# An antibody Fv against a bacterial YCII-related protein

A lysine projects from a helix of the target, a bacterial YCII-related domain-containing protein, with a glutamate about one turn away on either side. In the starting model, both chains of the antibody Fv meet at this lysine.

Target: MFFVTLKYSEQRDKAGQFMDGHKEWLKRGFDDGVFLMAGSLQPDLGGGIMAHNTALAELQKRMNEDPFVANNVVAADILEIAPAKMDARLAFLSEDGA

Starting design: VH: DVQLQESGPSLVKPSQTLSLTCSVTGDSIRSGSWSWIRKFPGNRLEYMGYVNIKGGAYYNPSLKSRISITRDTSKNQYYLDLNSVTTEDTATYYCANSSLQYWGQGTLVTVSA VL: DIVLTQSPATLSVTPGNSVSLSCRASQSISRGVHWYQQKSHESPRLLIKAASFLMSGIPSRFSGSGSGTDFTLSINSVETEDFGMYFCQQAYEEPETFGGGTKLEIK

Here is the predicted structure of the unmutated complex.
């Protein structure tokens, strides 16, 4: 699984211009079964995304399709986590979801 | 539904440029990345590269000096140019979306004198 | 480049029997493998992504497992429509690469 940080970058002030495209991109990530959660990095540091069902280079391509990333509103950093322990409510993140 | 269709010549002479077009319907190519893949005789697949949402391209290093991938968002098309072809470039060429979920039907290109 | 080695190259099976196809990576790719089916004169069809996620519309007799370097595609009770080529593909590291394929054929 992956954690992605979307930290504010050089063109942060253009967020309004690209917001509709960003929301459409975000929806595709959830519809494709890749995104599990999206939210704000506190305190006011940008966005965060939890992702699975993808591969690292493929996820990087997906992040580059975000209008916020493409236009330097945010910068994406991907952290890969191999789950070792998890709550039963998250069992679906394991190989067979058992 | 997203549909992709390859078009171009089926025969190209050695040393010439192989040029293919992918026409996309059911989605705008502006909002995603778009790939080219080829399958050689003997069933070997090679990922060739892609064009991104800014019109920039990423190429397999094995093809870097010979390949160009471009797009025209007004026509909803993207293109493959492969320079200086040899008989070893004979393959079926596919266009596909970035996640390789949606594929064109493929077009066989033969490189022969 | 990450090399994917598929085995066996050809697998002969009687319909109704179950099979497993192997894909081995030259380095760890976590769960970054996808599986495709290609029948004669057709385009590749994505079956499974990220080692084990079954794509919508793919029959539940298909399943995937593995992580790191060893990956398996399993077909429980092979049907006649399942014969064809099967490829694994890694999207963990550029350039993306494909395995050499396994031909599933009728015994």
């Amino acid at each position: 699984m992956f954690f992605v940080t979307l930290k504010y970058s050089e063109q942060r002030d253009k967020a309004g211009q690209f917001m509709d495209g960003h929301k459409e991109w975000l929806k595709r990530g959830f519809d494709d079964g890749v995104f599990l959660m999206a939210g704000s990095l506190q305190p006011d540091l940008g966005g965060g995304i939890m992702a699975h069902n993808t591969a690292l280079a493929e996820l990087q391509k997906r992040m580059n399709e975000d209008p916020f990333v493409a236009n330097n509103v945010v910068a994406a950093d991907i952290l890969e986590i191999a789950p070792a322990k998890m709550d039963a409510r998250l069992a679906f993140l394991s190989e067979d979801g058992a | 539904d997203v549909q992709l269709q390859e078009s171009g010549p089926s025969l190209v002479k050695p040393s010439q440029t192989l040029s293919l077009t992918c026409s996309v319907t059911g989605d705008s190519i502006r909002s995603g990345s778009w790939s080219w893949i080829r399958k050689f005789p003997g069933n070997r697949l090679e990922y060739m590269g892609y064009v991104n949402i800014k019109g920039g391209a990423y190429y397999n290093p094995s093809l870097k000096s010979r390949i160009s991938i471009t797009r025209d968002t007004s026509k909803n098309q993207y293109y493959l140019d492969l320079n200086s072809v040899t008989t070893e470039d004979t393959a079926t060429y596919y266009c596909a979306n970035s996640s390789l979920q949606y594929w064109g039907q493929g077009t066989l290109v033969t490189v022969s004198a | 480049d990450i090399v994917l080695t598929q085995s066996p190259a050809t697998l002969s099976v009687t319909p109704g029997n179950s099979v497993s196809l192997s894909c081995r990576a030259s380095q760890s790719i976590s769960r970054g493998v996808h599986w495709y089916q290609q029948k004669s004169h057709e385009s590749p069809r994505l079956l499974i992504k990220a080692a084990s996620f079954l794509m919508s519309g793919i029959p539940s007799r298909f399943s995937g497992s593995g992580s790191g370097t060893d990956f398996t595609l399993s077909i429980n009770s092979v049907e006649t429509e399942d014969f064809g080529m099967y490829f694994c593909q890694q999207a963990y590291e550029e350039p993306e690469t494909f395995g050499g394929g396994t031909k599933l054929e009728i015994k």

All the structures and binding effects described here are predicted by a computer model, and none is measured in a laboratory. Residues are numbered sequentially along each chain, without an antibody numbering scheme. Each round mutates the best design so far, called the reference, and is compared with it.

## The light-chain loops

What happens when light-chain G32W and E94Y add two aromatic rings? The original glycine only grazes target Ala55, and the glutamate only grazes target Ala57. The result is a large predicted loss, with no reliable placement of the antibody. The rings may lack room, but neither mutation can be blamed individually.

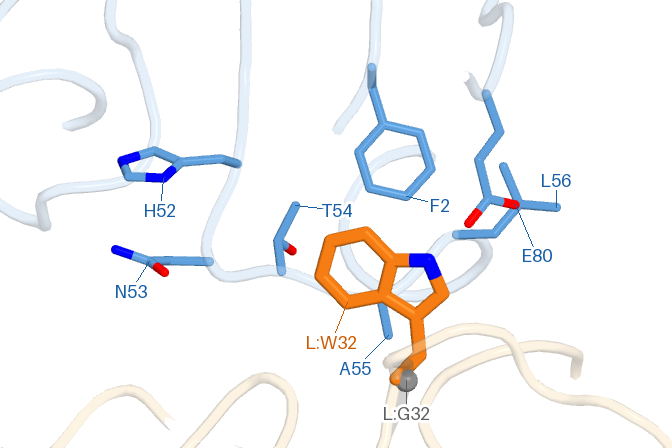
Light-chain G32W is laid onto the earlier pose, with the old residue in gray, the new in orange, and nearby target residues, including Thr54, Ala55 and Leu56, in blue. The close-ups each come from a single predicted structure, whose polar contacts are dashed; the description keeps to bonds found in a majority of the models.

How does light-chain S52D fare, replacing a serine in marginal contact with target Glu95? It ranks better and becomes the reference. The aspartate is just as loosely engaged with that glutamate, so the contacts do not explain the gain.

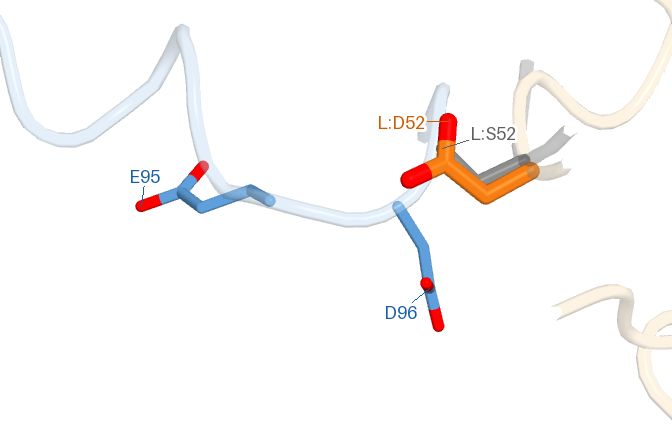
Light-chain S52D is shown with target Glu95 and Asp96.

What does light-chain F53Y do by adding a hydroxyl to the ring resting on target Asn53? Predicted affinity is about unchanged, and the phenylalanine stays. Tyrosine makes the same contact, suggesting that the hydroxyl is tolerated but adds little. Elsewhere, light-chain Lys49 comes near target Arg62, another positive charge.

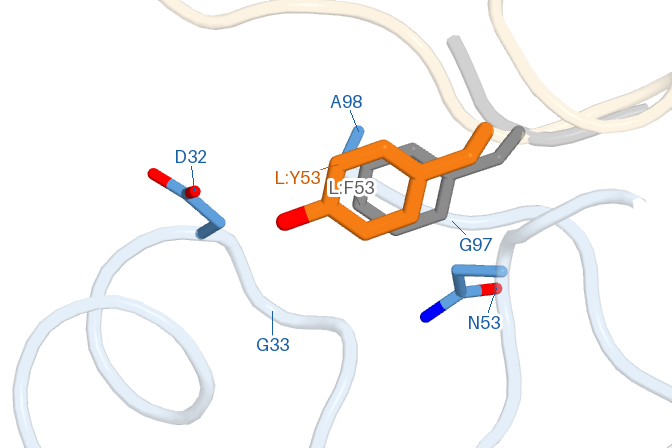
Light-chain F53Y appears with target Asp32, Asn53, Gly97 and Ala98.

What if light-chain F53L replaces that ring on target Asn53 with a branched side chain? The variant scores below the reference. Leucine still meets the asparagine, light-chain Lys49 again approaches target Arg62, and light-chain Tyr92 gains a hydrogen bond to target Glu80. Since the same pair of like charges accompanies tyrosine at no evident cost, losing the flat aromatic surface is the likelier cause.

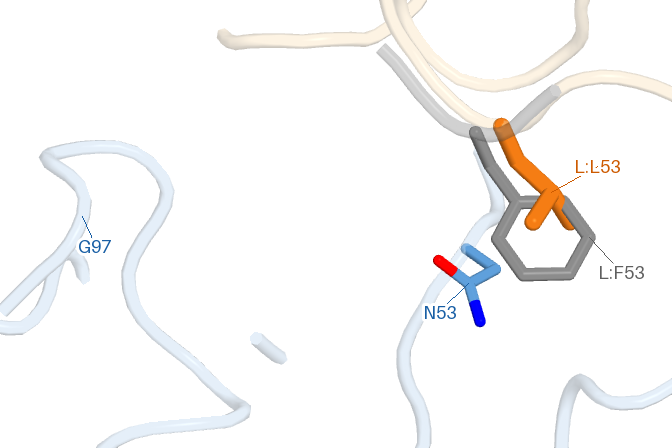
Light-chain F53L is drawn beside target Asn53 and Gly97.

## Around target Lys61 and Glu65

What follows from light-chain E96L, at a glutamate that forms a salt bridge with target Lys61? Predicted affinity decreases sharply, and the model finds no trustworthy arrangement of the complex. Leucine is similar in size but can neither balance a charge nor accept a side-chain hydrogen bond, so the lysine probably needs its acidic partner.

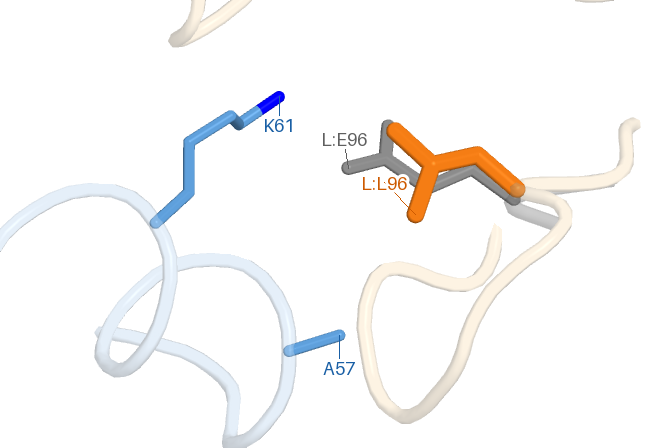
Light-chain E96L is overlaid on the earlier pose with target Ala57 and Lys61.

How do heavy-chain S33R and S98V work together? Both serines hydrogen-bond to target Glu65, and they also make backbone hydrogen bonds, the first to that glutamate and the second to target Lys61. The pair ranks far worse, leaving the complex too uncertain for contacts to be read. Arginine may crowd the helix or repel its lysine, and valine lacks the serine's hydroxyl, but this round cannot separate those effects.

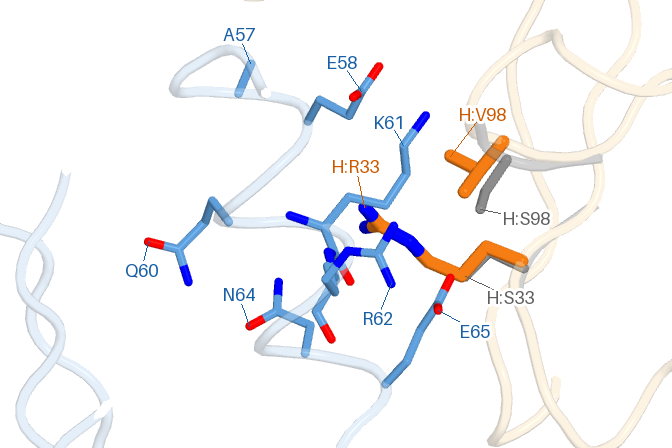
Heavy-chain S33R and S98V are placed on the earlier pose near target Glu58, Lys61, Arg62 and Glu65.

What is the effect of heavy-chain Y50L, where the tyrosine lies against target Lys61? The variant ranks about level with the reference and is not kept. Leucine hardly reaches the lysine, while heavy-chain Ser33 settles against target Glu65 and heavy-chain Lys54 gains a hydrogen bond to target Asn71. These contacts may offset the lost packing, or the ring may contribute little.

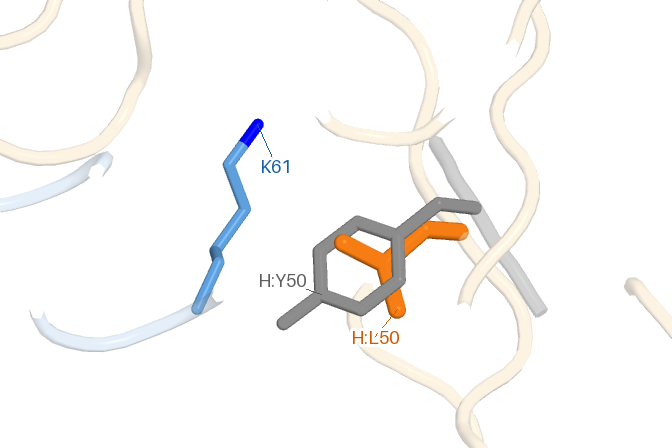
Heavy-chain Y50L is shown next to target Lys61.

What does heavy-chain S33I change, given that the serine bonds to target Glu65 through both backbone and side chain? It brings a predicted gain and is carried forward. Isoleucine keeps the backbone hydrogen bond and nestles against target Lys61 and Glu65. Both have hydrocarbon stems beneath their charged tips, and covering these plausibly outweighs the lost hydroxyl.

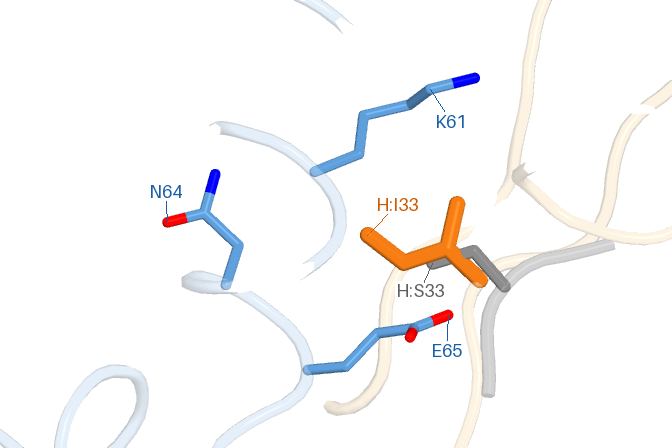
Heavy-chain S33I appears with target Lys61, Asn64 and Glu65.

What if heavy-chain I33D puts an acid where isoleucine now contacts target Lys61 and Glu65? The design scores far below the reference. Aspartate retains the backbone bond and contact with the glutamate but no longer covers the lysine, which gains a hydrogen bond from heavy-chain Tyr47. Repulsion between the two neighbouring carboxylates is a likely cause, along with the lost packing.

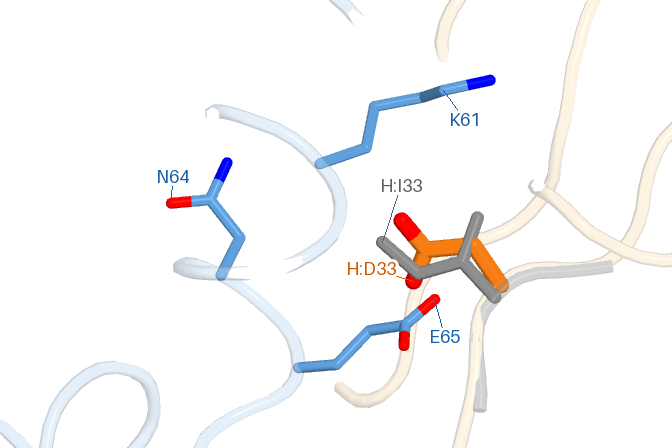
Heavy-chain I33D is drawn with target Lys61, Asn64 and Glu65.

## The light-chain flank

How does light-chain F53L behave in the current reference, where the ring touches target Gly97 and Ala98 as well as Asn53? It is again expected to hurt. Leucine holds only the asparagine contact, which supports the idea that a broad ring covers this patch better.

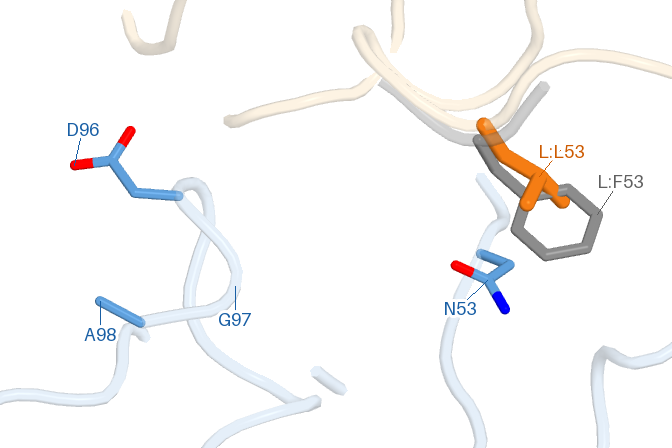
Light-chain F53L is shown with target Asn53, Asp96, Gly97 and Ala98.

What comes of light-chain Y92R, at a tyrosine that leans on target Leu56 and shares a backbone-to-backbone hydrogen bond with target Ala57? The ranking hardly moves, so tyrosine remains. Arginine preserves the backbone bond and exchanges the packing for a salt bridge to target Glu80. Meanwhile, heavy-chain Ser31 loses its bond to target Arg28, and light-chain Lys49 nears target Arg62. The gains and losses may roughly cancel.

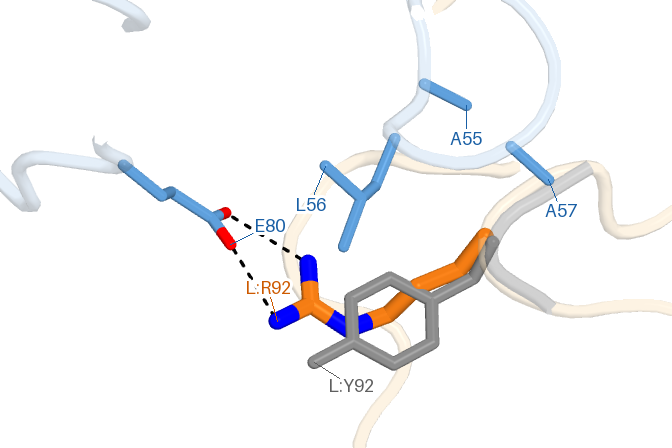
Light-chain Y92R appears with target Ala55, Leu56, Ala57 and Glu80.

## Heavy-chain loops near target Arg28 and Glu58

Does heavy-chain S31N matter, where the serine makes a backbone hydrogen bond to target Arg28? The variant scores about the same, and the reference stands. Asparagine makes the same bond, which presumably depends little on the side chain.

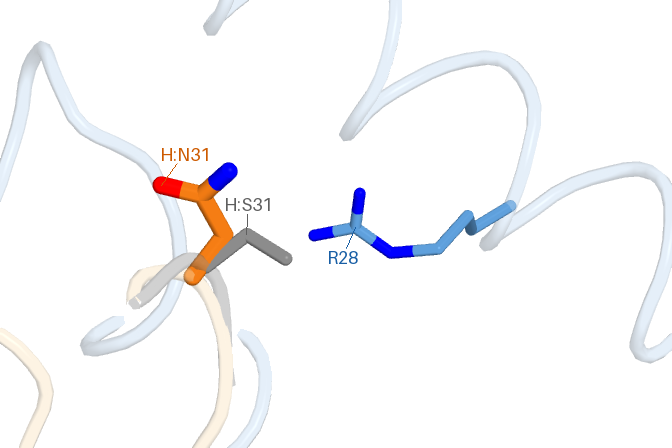
Heavy-chain S31N is drawn beside target Arg28.

What happens when heavy-chain S99W enlarges a serine that sits against target Glu58? Predicted affinity decreases. Tryptophan keeps that contact and reaches target Asp32, while heavy-chain Tyr47 gains a hydrogen bond to target Lys61. The added contacts do not account for the loss, though a bulky ring might cut the two acids off from water.

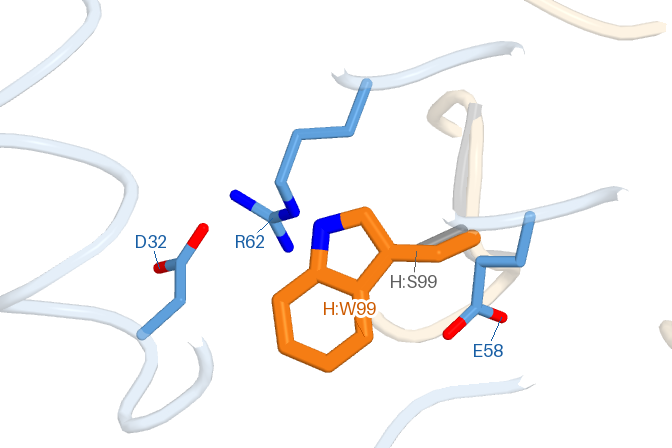
Heavy-chain S99W is shown with target Asp32, Glu58 and Arg62.

How does heavy-chain S31N combine with heavy-chain S99T, replacing the serines that meet target Arg28 and Glu58, respectively? There is no clear predicted gain or loss, and the pair is not adopted. The backbone bond to the arginine and the packing against the glutamate both persist, so these modest changes seem to be simply tolerated.

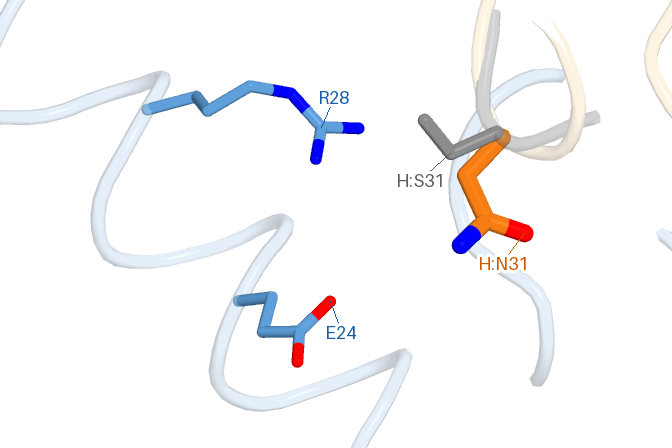
Heavy-chain S31N appears with target Glu24 and Arg28.

What do heavy-chain I33A and light-chain F53A do together? The isoleucine covers target Lys61 and Glu65, and the phenylalanine covers target Asn53, Gly97 and Ala98. The double mutation ranks worse. Heavy-chain Ala33 keeps only its packing and backbone bond with the glutamate, and light-chain Ala53 touches only the asparagine. Reduced packing is a reasonable explanation, though each position's share is unknown.

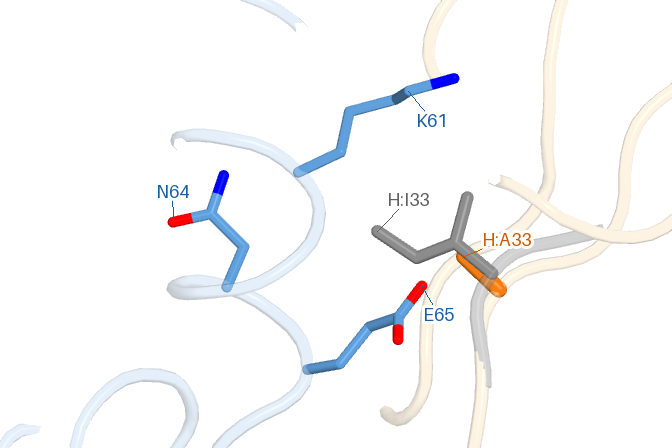
Heavy-chain I33A is drawn with target Lys61, Asn64 and Glu65.

What results from heavy-chain G32H with heavy-chain S99T, where the glycine just brushes target Glu65 and the serine rests on target Glu58? Predicted affinity increases, and both mutations enter the reference. Histidine lies against target Arg28, while threonine maintains the contact with target Glu58. Hydrogen bonds also form from heavy-chain Tyr47 to target Lys61 and from heavy-chain Lys54 to target Asn71. A ring can pack favorably against arginine, which may contribute, but neither mutation is tested alone, so the credit belongs to the pair.

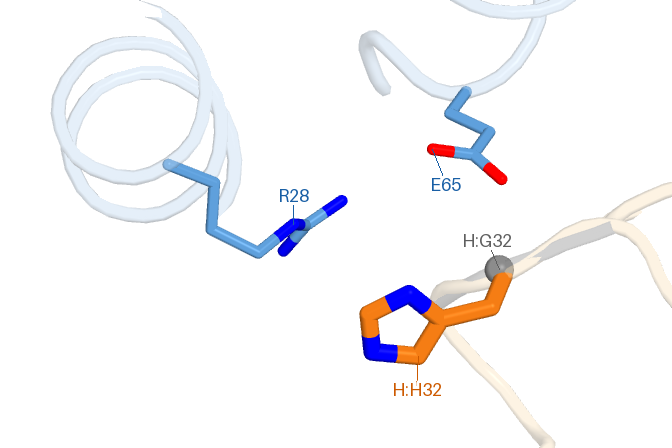
Heavy-chain G32H is shown with target Arg28 and Glu65.

## The whole interface

The best design carries light-chain S52D and heavy-chain G32H, S33I and S99T. It ranks far better than the start, and its interface is predicted with confidence.

Final design: VH: DVQLQESGPSLVKPSQTLSLTCSVTGDSIRSHIWSWIRKFPGNRLEYMGYVNIKGGAYYNPSLKSRISITRDTSKNQYYLDLNSVTTEDTATYYCANSTLQYWGQGTLVTVSA VL: DIVLTQSPATLSVTPGNSVSLSCRASQSISRGVHWYQQKSHESPRLLIKAADFLMSGIPSRFSGSGSGTDFTLSINSVETEDFGMYFCQQAYEEPETFGGGTKLEIK

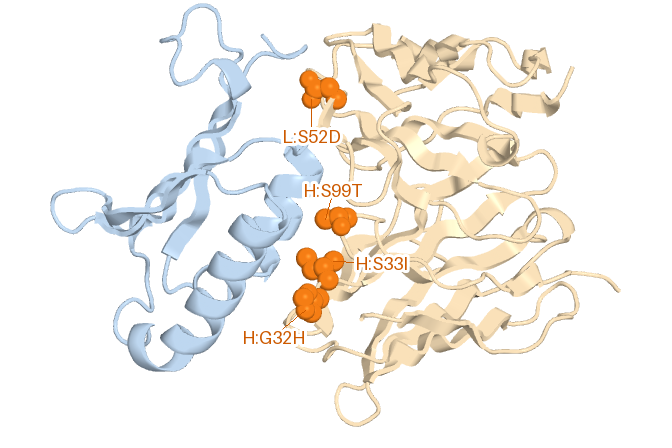
The final complex shows the target in pale blue and the binder in pale orange, with side chains that differ from the start as orange spheres.

The predictions favor a binder that meets both the charged tips and the hydrocarbon stems along the target helix. Target Lys61 calls for an acidic partner, supplied by light-chain Glu96. At heavy-chain position 33, a branched hydrophobic side chain does best, covering target Lys61 and Glu65 while keeping the backbone hydrogen bond. Heavy-chain Ser98 bonds to the same two residues, although its contribution is never isolated. Nearby, heavy-chain His32 and Thr99 are favored together.

On the flank, the predictions prefer an aromatic ring at light-chain position 53, against target Asn53. They also prefer aspartate at light-chain position 52, for unclear reasons, since it ends up near the like charge of target Asp96. Heavy-chain positions 31 and 50 and light-chain position 92 each tolerate the one alternative tried.

Changes expected to hurt include a hydrophobic replacement for light-chain Glu96, an acid at heavy-chain position 33, tryptophan at heavy-chain position 99 and removal of the ring at light-chain position 53. The predictions also strongly disfavor two pairs of larger side chains: light-chain G32W with E94Y, and heavy-chain S33R with S98V.